# Side-chain swaps in an antibody Fv against a DUF1876 protein

The target was a DUF1876 domain-containing protein from Actinomycetes, possibly a single domain of it.

Target sequence: MIHTKRWTVDVLLTEDDGHTRAEAALRPGPRSDSERELRGVGHARRHPADAEIPKIGDEVAASRALSELAHLLLDVAAGHIEAVTHQTAHLRMPQHHQGVRP

Starting Fv: VH: QVQLQQSGPGLVKPSQTLSLTCAISGDSITKEFEPWNWIRQSPSRGLEWLGRILYYEGWKNDYALSVKSRITINPDTSKNQFSLQLNSVTPEDTAVYYCARSTVYLLRAFDIWGQGTLVTVSS VL: DIQMTQSPSSLSASVGDRVTITCRASQTISYRLAWYQQKPGKAPKLLIYAASMLQSGVPSRFSGSGSGTDFTLTISSLQPEDFATYYCQQTSLHSTFGQGTKVEIK

Folding the sequences together gives this model.
Amino acid sequence: MIHTKRWTVDVLLTEDDGHTRAEAALRPGPRSDSERELRGVGHARRHPADAEIPKIGDEVAASRALSELAHLLLDVAAGHIEAVTHQTAHLRMPQHHQGVRP
Amino acid sequence: QVQLQQSGPGLVKPSQTLSLTCAISGDSITKEFEPWNWIRQSPSRGLEWLGRILYYEGWKNDYALSVKSRITINPDTSKNQFSLQLNSVTPEDTAVYYCARSTVYLLRAFDIWGQGTLVTVSS
Amino acid sequence: DIQMTQSPSSLSASVGDRVTITCRASQTISYRLAWYQQKPGKAPKLLIYAASMLQSGVPSRFSGSGSGTDFTLTISSLQPEDFATYYCQQTSLHSTFGQGTKVEIK
């Protein structure tokens, strides 16, 4: 039997004077609880030269927020493992063979 | 609003047992992956985590190595409270003691703290 | 145990100044870093969790950055209510705290 779970991520973008902030909020499933919500934040600053390319700030900020959320999700998973095992656990994002982040 | 209220005596004689209680309102002591902690603060040692209890398939505890032989943290689910007992105290155990909530979803940061209780260990 | 070293131990600043406090872990702790503010006679107050996440109700002038071993708390424009002692905490299983940074009025 296939078991299905649905997660949603809401991304809120706010823009102020050439600065875009994205906040990604993950709510796992219908058993939602605000204390179980995970958040990632990303920023993008629009340079005056970039004013001619609309929405780049949105996409960059959202991408950064989602990347932070993904890393946080792995740390939360490690935390659940640690709660059960009482041993430190570290989980890392898959990489495209680019080595460790600079 | 979640609140933690501490109670217990502020003066304890050396070699006796330090006992404190933390009452929880606005949250449940049995909420999954939400450990309940004791921390102390003194001028010589700064902030020092002492231990926690967690409800997950029964009660689990984890104690700092420095106090593991002397510490017990117990839940009281009927009163929605948890306690700290520290045996065989010395003047080096003089500190302000705090209870605090943590959760895996904040990577175990302490988001709610009790008001603090100064415990002096003195003859 | 993982040792947490804060720098500086104290600093003097004026209202409106940008303030930066650093924290270094003796080994990698990923994003497992929290920042607290404490005023005399009060419990610590959570400002930042997971290295960079602003706790609900904390003013946006506070920000955190870093991962691994080197972390920074920044106050973009210091306000009168921000004069306090600041602590970092590694949030692994057996948590440890930095020694604190006292921010005082110049």

All structures and outcomes here were predicted computationally, and none was checked by experiment. Numbering is sequential along each chain; binder residues carry VH or VL, and unprefixed residues are the target's.

The starting Fv lay across the helix running through E68 to V84. VH V104, VH Y105 and VH L107, in CDR-H3, packed against it, while CDR-H2 met its far end and H86. VL R32 and VH R108 paired with E82, and VH K31 and VH R101 with E35. Each step made two swaps in the template, the best design so far.

## The rim of the interface

Step 1 made VH Y56M and VL Y31H, replacing tyrosines that packed on V84 and H71, respectively. Predicted binding was about unchanged, and the template stayed. The methionine only brushed A83 and V84, and the histidine grazed D75, suggesting that neither tyrosine contact was essential in this design.

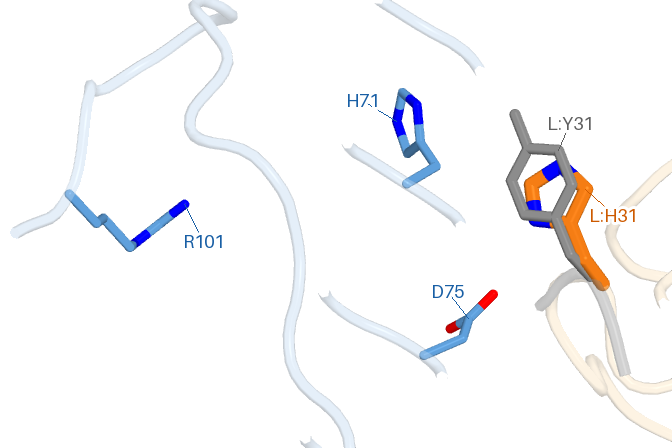
VL Y31H near target H71, D75 and R101, with the old side chain gray, the new one orange and target residues blue. Here and below, any dashes link polar atoms that lie close in one sampled model; the description keeps to bonds found in a majority of the models.

Step 2 combined VH K60R with VH Y105K. The lysine had rested on H86; the tyrosine had hydrogen-bonded to R36 and packed on it, L38, V76 and H80. Modelled affinity held steady, so neither swap was kept. VH R60 packed on V84 and bonded to its backbone, while VH K105 merely grazed E35. Gains and losses may have cancelled.

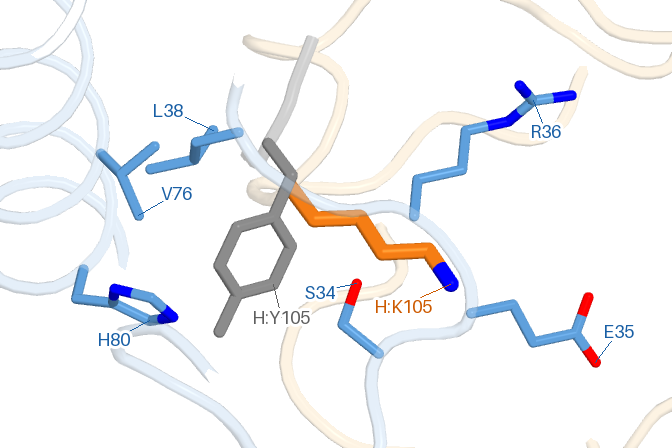
VH Y105K among target S34, E35, R36, L38, V76 and H80.

## The light chain and the end of the helix

Step 3 made VH K60F, at the H86 contact, and VL R32E, whose arginine had paired with E82 and bonded to the A89 backbone. The predicted interaction weakened sharply, and both were dropped. No reliable pose emerged. A glutamate facing E82 would plausibly be repelled, though the phenylalanine may have contributed.

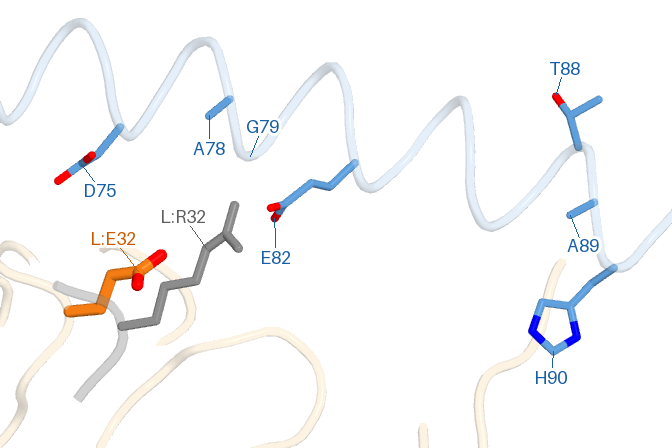
VL R32E with target D75, A78, G79, E82 and T88 to H90.

Step 4 introduced VH N61E and VL M53D. The asparagine had lightly touched H86, and the methionine had packed on R39. Expected binding was greatly diminished, leaving the template as it was. The Fv could not be placed with confidence. Added negative charge may suit this acid-rich face poorly, even beside R39.

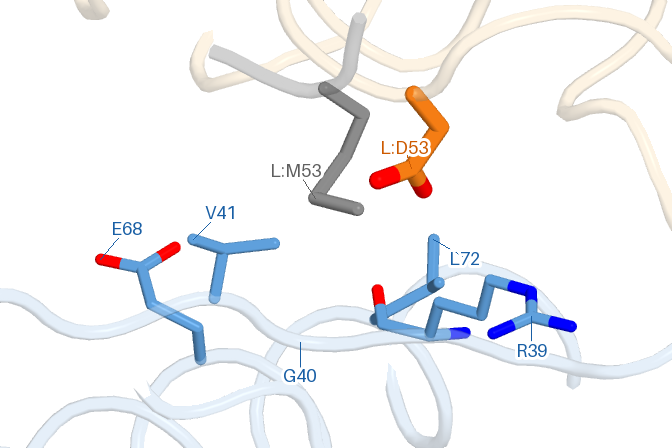
VL M53D with target R39, G40, V41, E68 and L72.

Step 5 examined VH F33L and VL L93D. The phenylalanine had covered H80 and A83, and the leucine E82, H86 and Q87. Predicted binding suffered badly, and the pair was discarded. With the pose uncertain, likely causes were the lost ring and a carboxylate placed against E82.

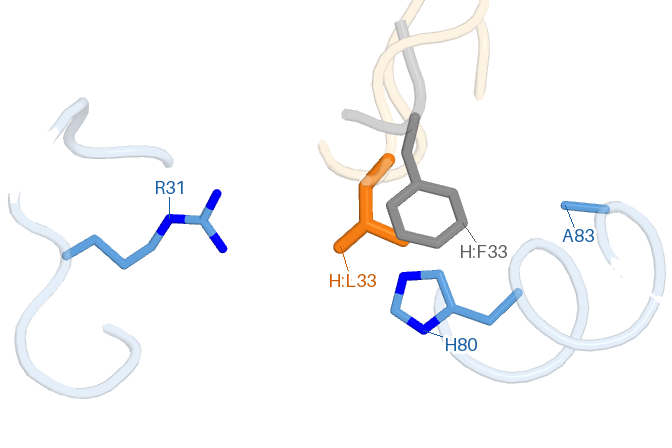
VH F33L with target R31, H80 and A83.

## CDR-H3 on the helix face

Step 6 paired VH K60R, at H86, with VH V104I, whose valine sat on V76, G79 and H80. Predicted binding improved greatly, and this became the template. The isoleucine touched the same residues, perhaps filling the space over the side-chain-free G79 more snugly. VH R60 bonded to the V84 backbone and packed on V84 and H86. VH D62 gained a hydrogen bond to H86, although VL R32 lost its E82 salt bridge. Either swap could have contributed.

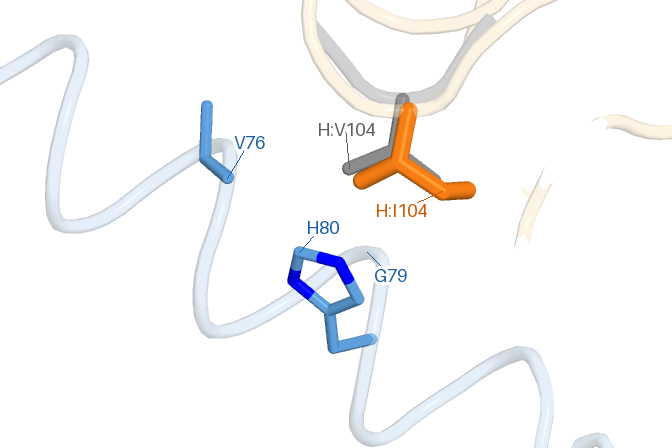
VH V104I over target V76, G79 and H80.

Step 7 made VH I104V, at that same patch, and VL A50Q, where alanine had barely reached L72. Modelled affinity went down, and the template stood. The valine kept the same neighbors, and the glutamine only skimmed L38 and L72. VH L107 lost its packing on D75 and V76, and the VH D62 bond disappeared, suggesting looser seating.

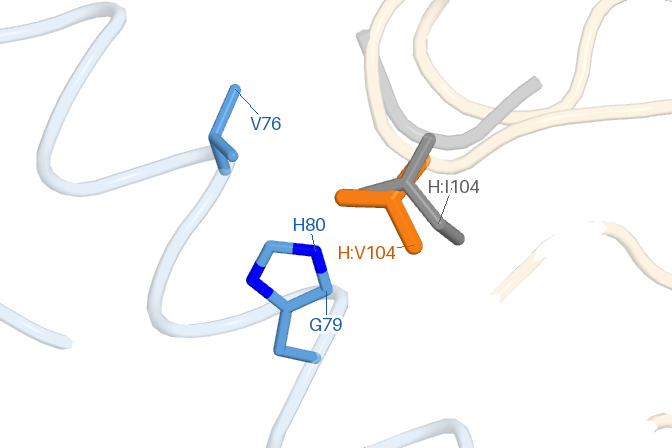
VH I104V against target V76, G79 and H80.

Step 8 joined VH I104V to VL M53I, changing the contacts with the G79 patch and R39. The computed interaction weakened, and neither was retained. VL I53 reached both R39 and L72, and VL R32 regained E82. However, VH N61 and VH D62 lost their bonds to H86, and VL S30 its bond to D75, which may have outweighed those gains.

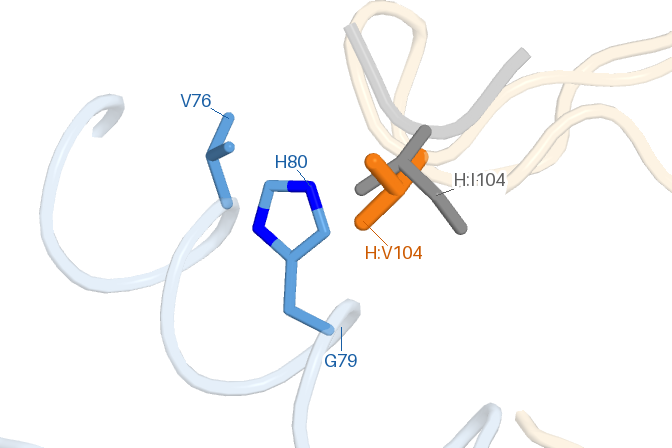
VH I104V beside target V76, G79 and H80.

Step 9 tried VH I104V, again over G79, with VH E34Q, whose glutamate lay close to the like-charged E35. Expected binding was diminished, so the template remained. The glutamine made no lasting contact, and the VH D62 bond vanished again. Since relieving repulsion should help, and every return to valine had fared worse, the isoleucine probably mattered, though it was never tested alone.

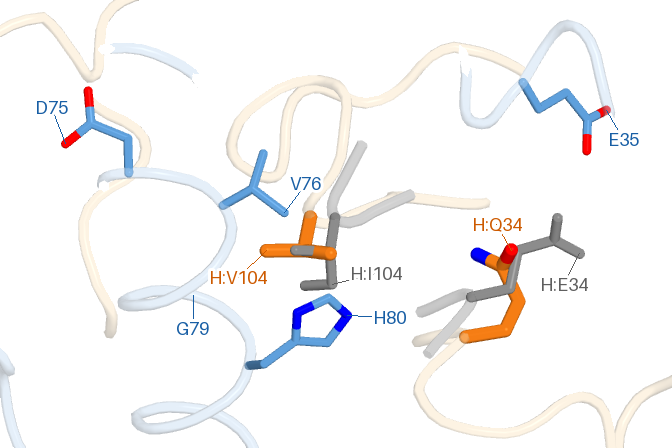
VH I104V and VH E34Q with target E35, D75, V76, G79 and H80.

Step 10 examined VH L54R and VH I104L, at residues packing on A83 and the G79 patch. Predicted binding fell steeply, and both were rejected. No dependable complex was modelled. Arginine may have been too large and polar for A83, or leucine's different branching may have fitted the helix poorly.

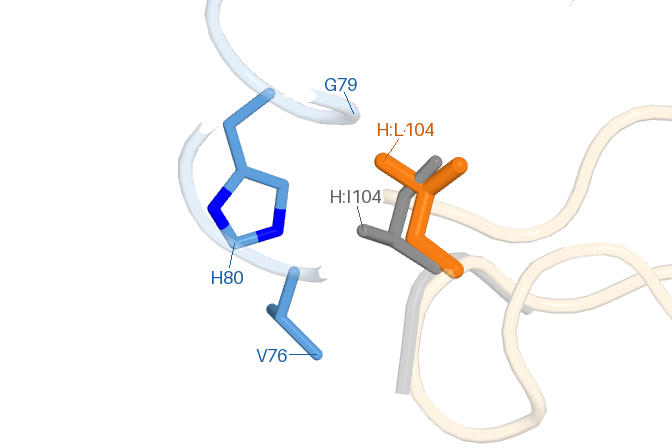
VH I104L over target V76, G79 and H80.

## Aromatic contacts along the helix

Step 11 made VH F33I, at the ring over H80 and A83, and VL A50V, at the faint L72 contact. Predicted binding was far weaker than the template's, and neither carried forward. The pose was unresolved. Both aliphatic replacements of VH F33 had now accompanied large losses, hinting that a flat ring suits H80, though each had a partner swap.

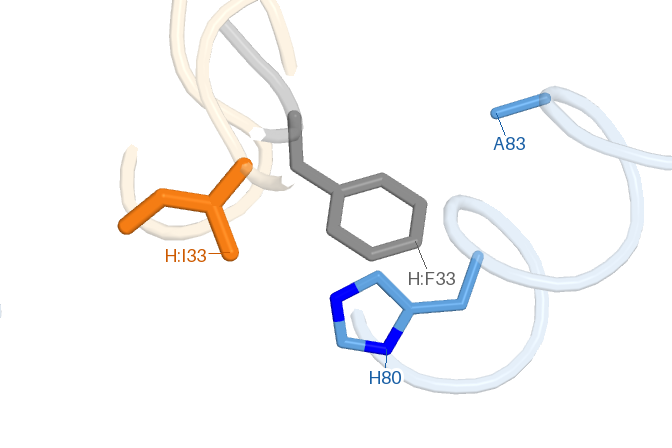
VH F33I with target H80 and A83.

Step 12 combined VH Y105R with VL A50F. The tyrosine had packed on R36, L38, V76 and H80, and the alanine had grazed L72. Modelled affinity dropped heavily, and the template was kept. No convincing pose remained. Because lysine had been tolerated at VH 105 in an earlier template, positive charge alone was a weak explanation; crowding at VL 50 would fit all three enlargements tried there.

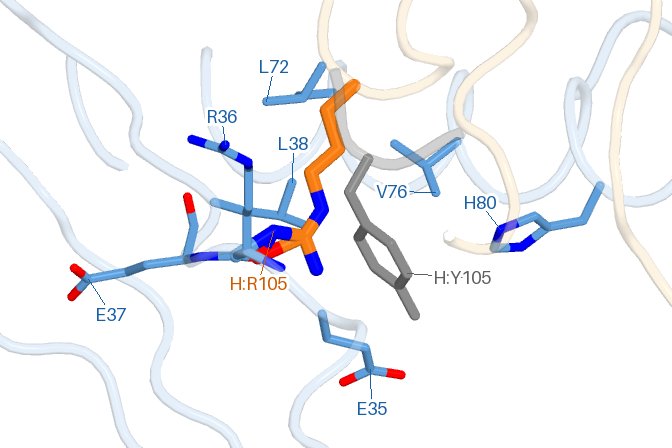
VH Y105R with target E35 to L38, L72, V76 and H80.

## Around E82

Step 13 introduced VH R108S and VL S92G. The arginine had formed a salt bridge with E82, while the serine had no steady contact. The predicted interaction strengthened, giving a new template. VH S108 made no lasting contact, and VL G92 just touched E82. VL R32 traded a salt bridge with D75 for one with E82, VL T28 reached H90, and VH Y105 exchanged L38 for P28. Smaller side chains may have eased crowding around E82.

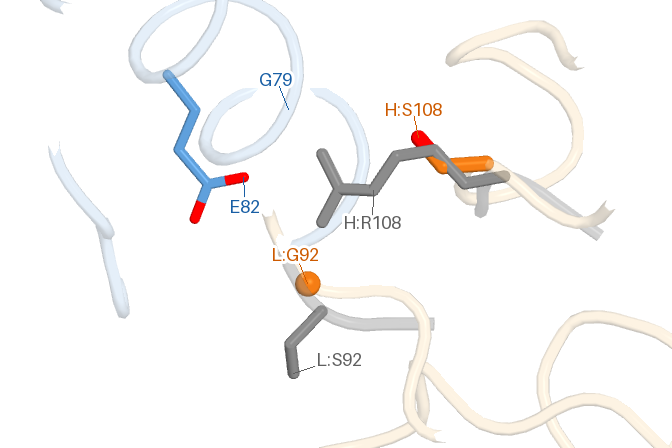
VH R108S and VL S92G near target G79 and E82.

Step 14 made VL Y31F and VL R32I. The tyrosine had packed on E68, H71 and L72, its backbone bonding to D75; the arginine had engaged D75, E82 and A89. Expected binding was much diminished, and both were set aside. The model found no trustworthy placement. Phenylalanine keeps the ring and backbone, so losing the arginine seemed the likelier cause.

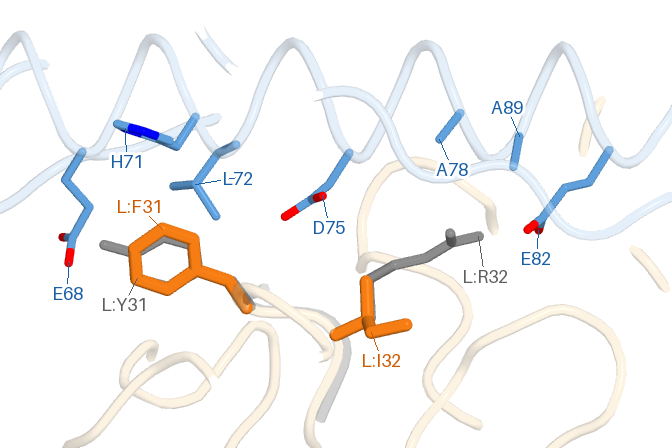
VL Y31F and VL R32I with target E68, H71, L72, D75, A78, E82 and A89.

Step 15 examined VH R101Y, at a residue by then without steady contact, and VL R32M, at the same D75, E82 and A89 site. Predicted binding was severely reduced, and the template stayed. The pose was again uncertain. Methionine offers length without charge or hydrogen-bond donors, and all three replacements of VL R32 pointed to a need for those, though none was isolated.

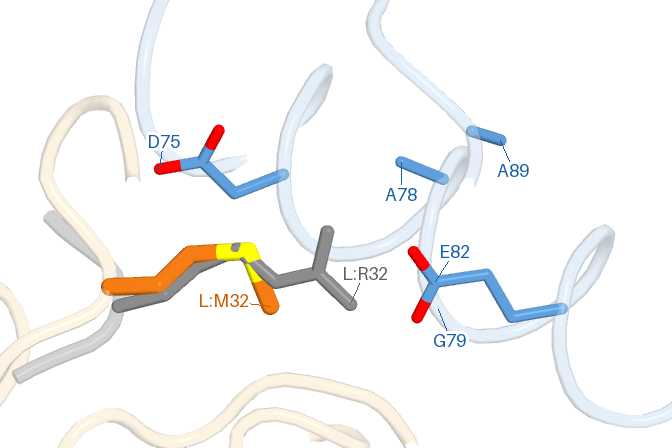
VL R32M with target D75, A78, G79, E82 and A89.

## The acidic patches at E35 and D75

Step 16 paired VH T103K with VH L106R. The threonine had hydrogen-bonded to R36, and the leucine had no stable contact. Predicted binding improved, and both entered the template. VH K103 formed a salt bridge with E35, and VH R106 bonded to the backbone of S34, E35 and E37. These bonds apparently outweighed lost contacts, including VH R60's bond to V84 and VH I104's packing on V76.

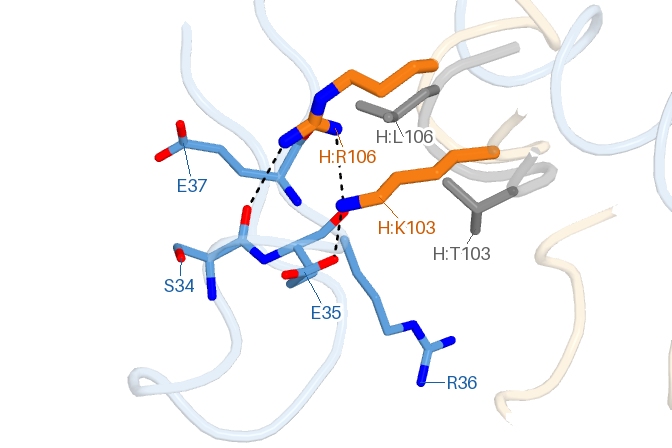
VH L106R and VH T103K with target S34, E35, R36 and E37.

Step 17 made VH L107Y and VL S30R. The leucine had packed on D75, and the serine had hydrogen-bonded to it. Modelled affinity went down, and neither was adopted. The tyrosine spread over L38, L72, D75 and V76, while the arginine paired with D75 and bonded to H71. VL T28 lost H90 and VL Y31 lost E68, but the contacts did not clearly explain the decline.

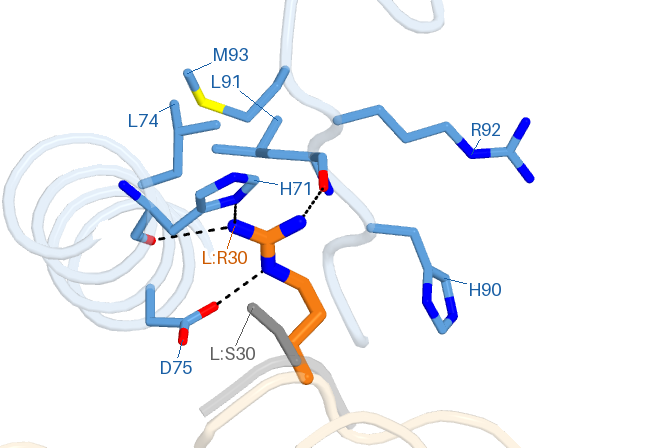
VL S30R with target H71, L74, D75 and H90 to M93.

## What the target wants

The best design came from step 16, carrying VH K60R, T103K, V104I, L106R and R108S, plus VL S92G. It had a confidently modelled interface and was predicted to bind far better than the start.

Final Fv: VH: QVQLQQSGPGLVKPSQTLSLTCAISGDSITKEFEPWNWIRQSPSRGLEWLGRILYYEGWRNDYALSVKSRITINPDTSKNQFSLQLNSVTPEDTAVYYCARSKIYRLSAFDIWGQGTLVTVSS VL: DIQMTQSPSSLSASVGDRVTITCRASQTISYRLAWYQQKPGKAPKLLIYAASMLQSGVPSRFSGSGSGTDFTLTISSLQPEDFATYYCQQTGLHSTFGQGTKVEIK

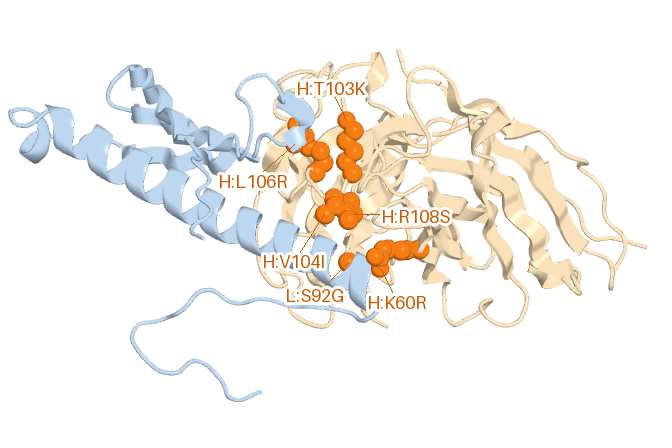
The final complex, with the target pale blue, the binder pale orange and side chains that differ from the start as orange spheres.

The predictions favored close nonpolar packing along the helix: isoleucine at VH 104 over G79 and H80, phenylalanine at VH 33, and leucine at VH 54 and VL 93. Around that core they favored well-placed positive side chains: VL R32 for E82 and A89, VH K103 and VH R106 for the E35 segment, and VH R60 beside V84 and H86. Small residues suited VH 108, VL 92 and VL 50.

They disfavored new acidic residues, replacing VL R32 or VH F33, and added bulk beside L72 and D75, even when it made more contacts. Because swaps always came in pairs, these preferences for single positions remained inferences.